User: The target is an HNH endonuclease signature motif containing protein from Enterobacter cloacae.

Target sequence: MFAPSLAKRPNSESFGEVYNYLGKVRGETKLLNNIEVKEINYIKRDPSETMLLRKEFNNTVRKKFLNQLSNSSDAANVFEPSDLFKMSKGTVPDGWEVHHKLPLDDGGTNAFDNLSLIEKEPFHKVLTNMQRTSTRGMLPGDSKVTPWVMPTGSIYPLK

Starting minibinder: LMTEEQLQELKDDLVKTLEAYNKLVGSPIVQEAINVVKSATLDNSEKARKQMEVLVNKASGKDRYETARHKLILGGALIEAEDEAAAANQ

Structure prediction before any mutation:
Amino acid sequence: MFAPSLAKRPNSESFGEVYNYLGKVRGETKLLNNIEVKEINYIKRDPSETMLLRKEFNNTVRKKFLNQLSNSSDAANVFEPSDLFKMSKGTVPDGWEVHHKLPLDDGGTNAFDNLSLIEKEPFHKVLTNMQRTSTRGMLPGDSKVTPWVMPTGSIYPLK
Amino acid sequence: LMTEEQLQELKDDLVKTLEAYNKLVGSPIVQEAINVVKSATLDNSEKARKQMEVLVNKASGKDRYETARHKLILGGALIEAEDEAAAANQ
Repeated sequence: MFAPSLAKRPNSESFGEVYNYLGKVRGETKLLNNIEVKEINYIKRDPSETMLLRKEFNNTVRKKFLNQLSNSSDAANVFEPSDLFKMSKGTVPDGWEVHHKLPLDDGGTNAFDNLSLIEKEPFHKVLTNMQRTSTRGMLPGDSKVTPWVMPTGSIYPLK
Repeated sequence: LMTEEQLQELKDDLVKTLEAYNKLVGSPIVQEAINVVKSATLDNSEKARKQMEVLVNKASGKDRYETARHKLILGGALIEAEDEAAAANQ
């Protein structure tokens, strides 16, 4: 019988739980709310494919994502009207970047649910370093099943 | 800047949370993970990260989740400390 949701079972091998986490960034304690750890089937992407997806992201997808996000209540709670206007025109607010939850090099896509507008300092750095623990030394085509850390929403952090 | 003192404080926090979990379950795999966190340093960073990966692969269920979470936090901190040390020496 088909289960229509992605709900996790209590004894599941899934790591997809949303939880609060207290961590450290450059020696300072920071709260990392709304972070999930998911087990993924990781495949290191070929650089030529990554380049094509990167061009698509840079030329088109990033603007559309920011424009759509600028209309959301979450964005209204985080950003001042001048930043919301910039986002509506496809411009990233100062101090932020659009991050792939699973990076393109790591097999991720340009789908909006794989994107998050994330504050560069300190949160993007912390998340990237955690992800790097699993990927160091891998070559294109290499694969493994590995836990992967990512924010759960489209804006990180929320206010 | 990640100092040895700050790394030790992070490691102490990780040990505390993992020991609290393991009081409930008594897992030998989780105990090995606790020991890896305690012994991790910048000098043995790659070894520590690989040891944690092995323990994650041996674990299942909640033990695997907790071990994986601690692996990721420890590994990220060790990488940050390595990057900071490299930047200071350039």

Model: All structures here are computed, and every verdict on binding is a prediction from a modeled interface, not a measurement.

User: The first mutant carries Q6W and G75S. The binder's Q6, in helix 1, rests against target G27, while G75, in helix 4, grazes target T133. Is it an improvement over the starting design?

Model: No, it's a predicted step backward, with no reliable bound pose. Both edits add bulk near the target, so crowding is possible. The start remains the parent sequence.

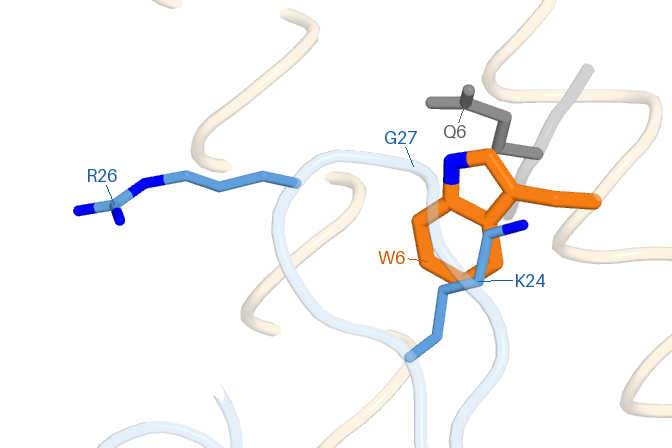
Q6W near target K24, R26 and G27, with the old side chain gray, the new one orange and target residues blue. Here and below, any dashes link polar atoms that lie close in one sampled model; the text follows the consensus of the predictions, so the two can differ.

User: In helix 4, R64 touches target F15 and forms a salt bridge with E39, and L72 lies against target V37 and M130. Do R64K and L72Q compromise binding?

Model: Yes, severely, by prediction, and the complex cannot be modeled with confidence. Lysine keeps the charge, but glutamine brings a polar amide to a greasy patch, making L72Q the likelier culprit.

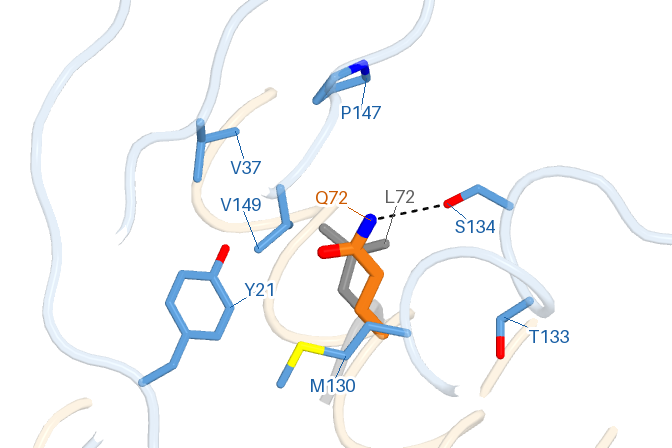
L72Q among target V37, M130, P147 and V149.

User: T17, in helix 1, has no lasting target contact, and R69, in helix 4, leans on target Y19. Do T17H and R69L improve binding, or are they a liability?

Model: They greatly improve predicted binding, and this mutant becomes the parent sequence. H17 meets target Y21 and hydrogen bonds to the L22 backbone, while L69 covers Y19 and V37. The binder shifts: its L14 reaches target Y21 and its D13 bonds to the K24 backbone, though its K71 loses a hydrogen bond to S134 and its L72 leaves V37. A ring and a nonpolar side chain probably suit these tyrosine-bearing strands, but their shares cannot be separated.

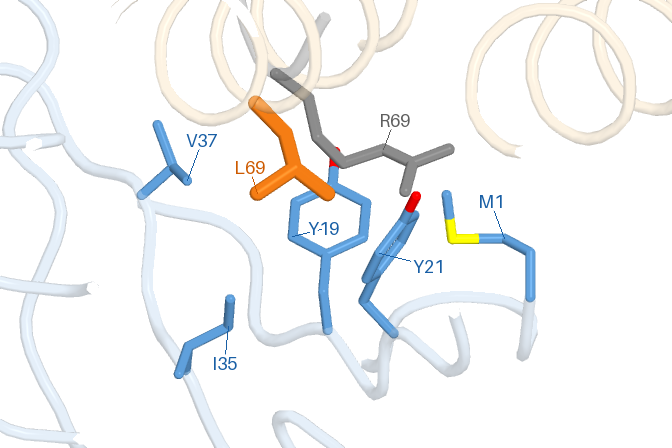
R69L beside target Y19, Y21 and V37.

User: E46, in helix 3, makes no consistent contact, and L72 now touches target M130 and V149. What is the binding consequence of E46K with L72F?

Model: Improvement, as predicted, so both edits carry forward. F72 adds target P147 and W148 to the leucine's contacts, suggesting that the ring fills this hydrophobic patch better. Binder Y65 also gains a hydrogen bond to target E39. K46 stays uninvolved, though its reversed charge could still matter.

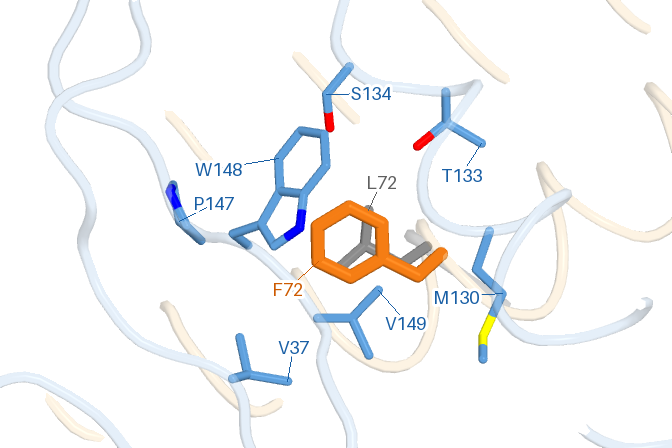
L72F against target M130, P147, W148 and V149.

User: In helix 4, Y65 spans target F15, G16, E17, Y19, V37 and E39, hydrogen bonding to E39 and the F15 backbone. I73 touches target Y21 and M130. Is Y65L with I73V an improvement over the parent sequence?

Model: Yes, a predicted improvement, and the new parent sequence. L65 gives up the hydrogen bonds and its contact with F15 and Y19, but reaches P147. V73 keeps the isoleucine's partners. Binder R64 gains a hydrogen bond to the target's V145 backbone, and K71 regains its bond to S134. Together, the smaller side chains may let the helix seat better.

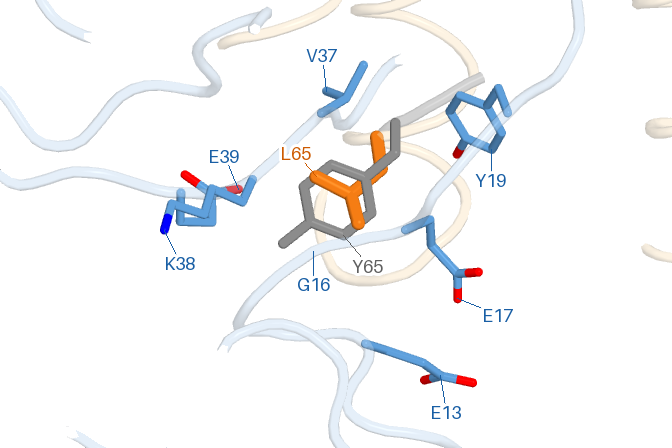
Y65L near target G16, E17, Y19, V37 and E39.

User: L1, at the binder's tip, has no regular partner, and E9, in helix 1, forms a salt bridge with target K24. Do L1V and E9Q compromise binding?

Model: Yes, they compromise predicted binding, so the parent sequence stays. V1 only skims target R26. Q9 still touches K24, but a neutral amide cannot form the salt bridge, which may explain the drop. The bond from binder K71 to target S134 also disappears.

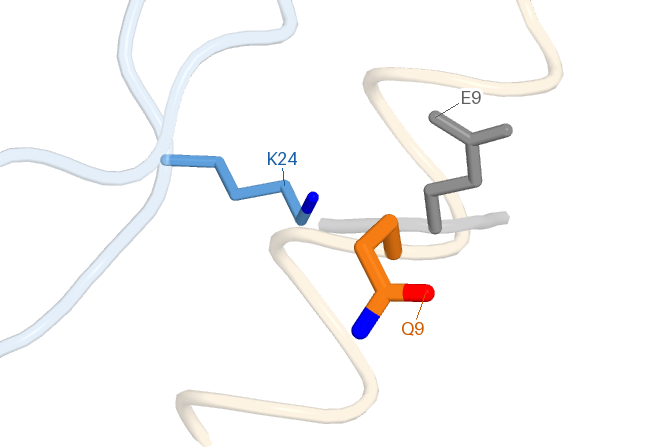
E9Q next to target K24.

User: L10, in helix 1, brushes target K24, and V73 sits against target Y21 and M130. Do L10Y and V73L help, or are they a liability?

Model: They're a large predicted liability. Y10 lies against target G23 and K24, and L73 keeps the valine's partners. Binder D83 gains a salt bridge to target K125, but L65 loses E39, K71 loses S134 and F72 loses V37. The added bulk may nudge helix 4 out of place.

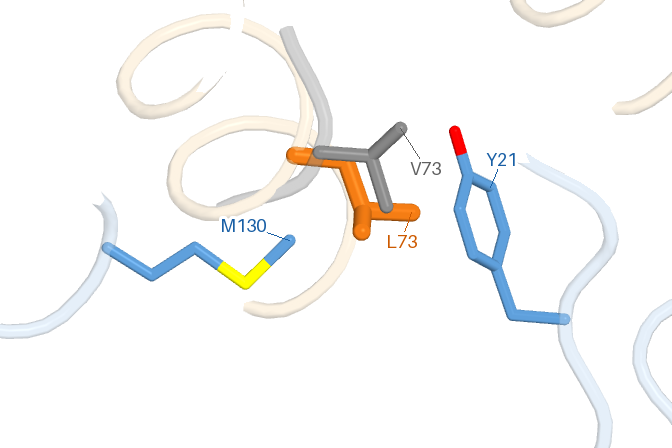
V73L beside target Y21 and M130.

User: E53, in helix 3, lightly touches target T133 and K144, and E84, in helix 4, just reaches target R26. How would you sum up E53M with E84D?

Model: Decline, and a steep one in the prediction. The binder shifts, and neither new residue holds a contact. Removing one acid and shortening another may weaken attraction to the target's basic residues, though such light contacts hardly explain so large a loss.

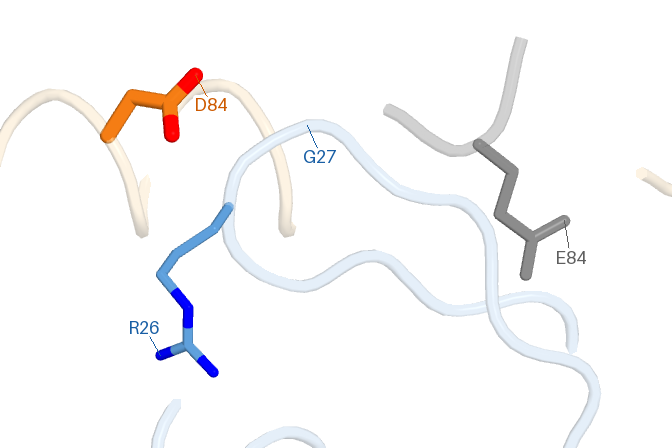
E84D near target R26 and G27, with the old binder overlaid on the new pose.

User: R64 now touches target P147, pairs with E39 and bonds to the V145 backbone. F72 contacts target V37, M130, P147, W148 and V149. Is R64L with F72M an improvement?

Model: No, it's a long step backward in predicted binding, and the placement becomes uncertain. Leucine can make neither of the arginine's polar links, and methionine lacks the broad ring, so either could contribute.

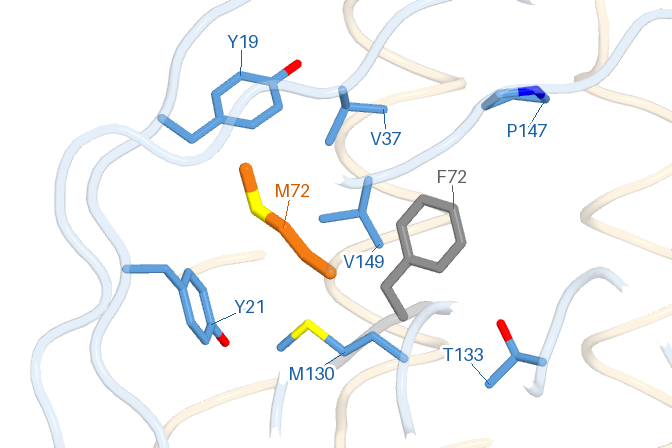
F72M among target V37, M130, P147 and V149, with the mutant overlaid on the parent's pose.

User: R49, in helix 3, sits close to the like-charged target R136, and V73 touches target Y21 and M130. Do R49V and V73I compromise binding?

Model: Yes, heavily, in the model, which finds no dependable pose. Removing a charge repulsion should help in principle, and earlier parents accommodated I73, so the contacts leave this unexplained.

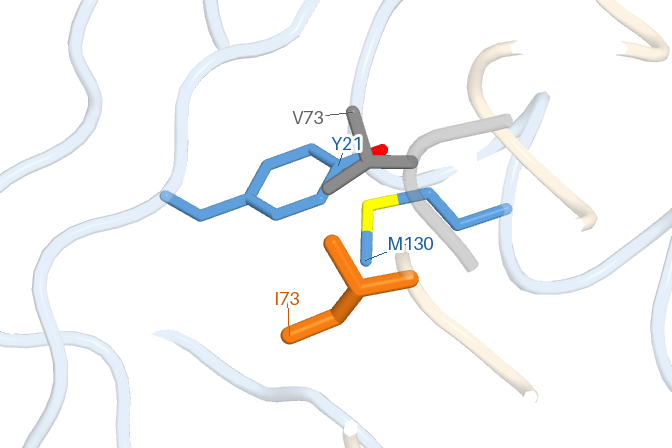
V73I near target Y21 and M130.

User: A68, in helix 4, rests on target P147, and F72 covers the adjoining patch around M130 and V149. Are A68L and F72K a help or a liability?

Model: A major predicted liability, with no trustworthy complex. Lysine would bring a charge into nonpolar surroundings, and leucine may not fit where alanine meets the proline.

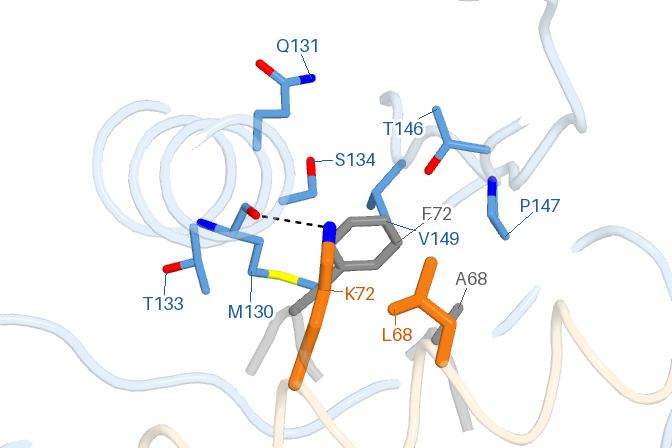
F72K and A68L near target M130, P147 and V149.

User: R64 is linked to target E39 and V145, and D83, in helix 4, forms a salt bridge with target R132. What is the verdict on R64Y with D83Q?

Model: Decline. The predicted loss is large, and the binder finds no convincing placement. Each edit removes a charge that had an opposite partner, plausibly loosening both ends of the helix.

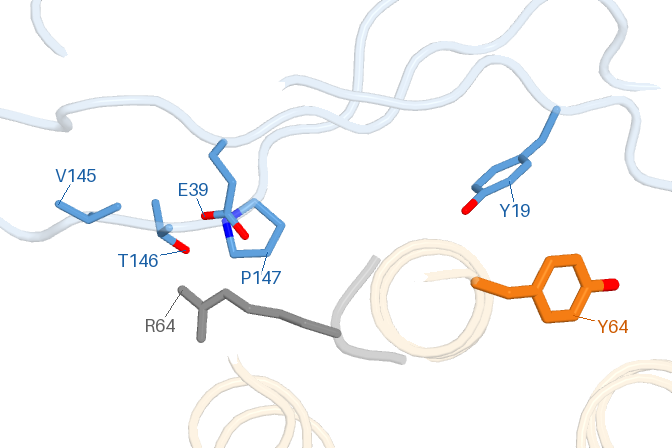
R64Y near target E39, V145 and P147, with the mutant overlaid on the parent's pose.

User: Q6 now only grazes target G27, while F72 reaches across target V37, M130, P147, W148 and V149. Is Q6K with F72M an improvement over the parent sequence?

Model: No, it's a big predicted step backward. K6 has no stable contact, M72 retains only M130 and V149, and binder L65 loses target E39. The reduced coverage at 72 is a likely cause, though the added positive charge near target K24 and R26 could also hurt.

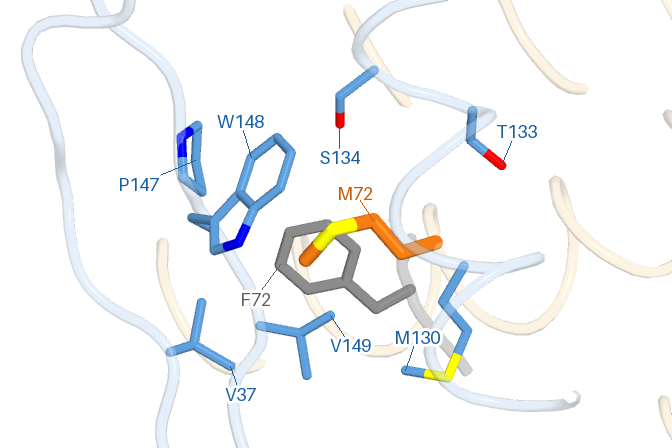
F72M beside target V37, M130, P147, W148 and V149.

User: V73 contacts target Y21 and M130, and G76, also in helix 4, skims target N129, M130 and T133. Do V73A and G76P compromise binding?

Model: Yes, predicted binding falls sharply, and no credible pose emerges. Proline probably distorts the binder's main contact helix, while alanine may leave a gap.

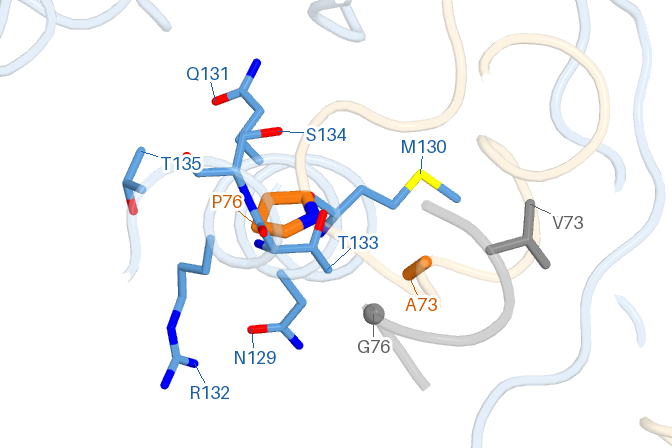
G76P and V73A near target N129, M130 and T133, with the mutant overlaid on the parent's pose.

User: E9 pairs with target K24, and K62, in helix 4, brushes target N11 and E17. Do E9Y and K62R improve binding, or work against it?

Model: They work against predicted binding. Y9 loses hold of the target, and R62 lands near the like-charged target R9. The binder shifts, bringing its L14 and H17 onto target Y19 and pulling its V73 off Y21 and M130. Both the lost salt bridge and the new repulsion may contribute.

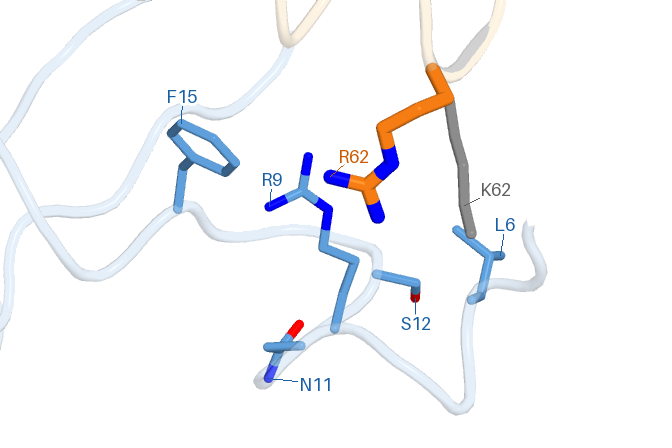
K62R near target R9, N11 and F15, with the old binder overlaid on the new pose.

User: G61, in the loop before helix 4, has no persistent contact, and D83 pairs with target R132. What follows from G61H with D83E?

Model: Decline, predicted to be severe, with the pose left unresolved. The contacts give no clear reason, since glutamate keeps the charge. The loop may need glycine's flexibility, or the salt bridge may need the shorter acid.

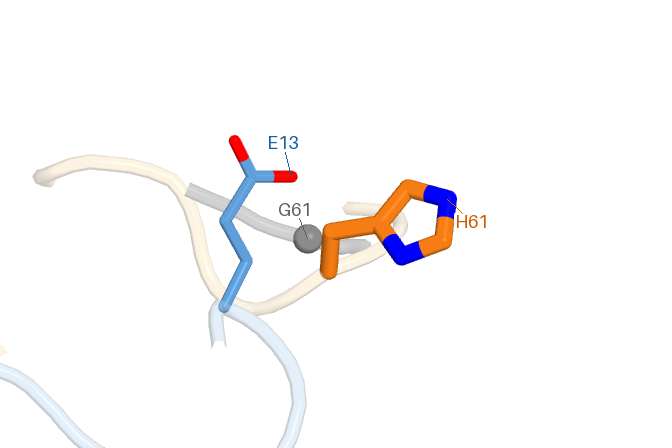
G61H near target E13, with the mutant overlaid on the parent's pose.

User: K71, in helix 4, hydrogen bonds to target S134, and F72 fills the patch around target M130 and P147. Is K71A with F72V an improvement?

Model: No, it's a predicted step backward. A71 merely grazes target T133. V72 touches M130, T133 and V149 but misses V37, P147 and W148. Binder H17 regains its bond to the target's L22 backbone, which apparently cannot offset the lost ring and lysine.

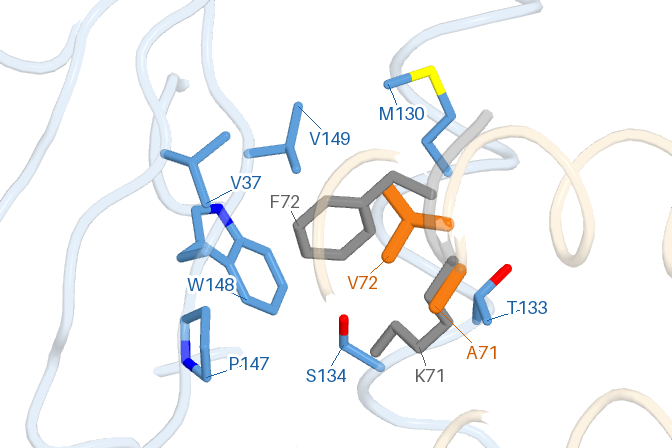
F72V and K71A near target M130, T133, S134 and V149.

User: Which design comes out best?

Model: The one carrying T17H, E46K, Y65L, R69L, L72F and I73V. It is predicted to bind far better than the start, with a confidently modeled interface.

Final sequence: LMTEEQLQELKDDLVKHLEAYNKLVGSPIVQEAINVVKSATLDNSKKARKQMEVLVNKASGKDRLETALHKFVLGGALIEAEDEAAAANQ

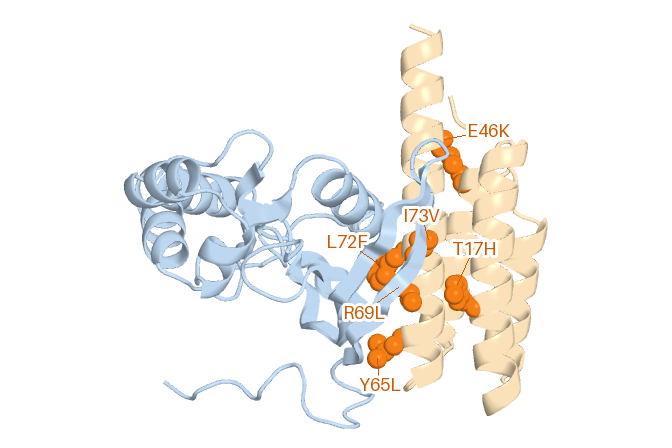
The final complex, with the target pale blue, the binder pale orange and the side chains that differ from the start as orange spheres.

User: What does this target want from a binder?

Model: The predictions favor a nonpolar face on helix 4, though paired edits make each position's role an inference. Aromatic F72 covers target V37, M130 and P147 through V149. Around it, L65 and L69 lie on the target's strands, small A68 meets P147, and compact V73 meets Y21 and M130. From helix 1, L14 and H17 also cover target Y21.

At the edges, they favor complementary charges: binder R64 with target E39, E9 with K24, E80 with R26, and D83 with R132, plus the hydrogen bond from K71 to S134. They disfavor polar or smaller replacements at 72, extra bulk at 68 or 73, proline within helix 4, and giving up the salt bridges at 9, 64 or 83.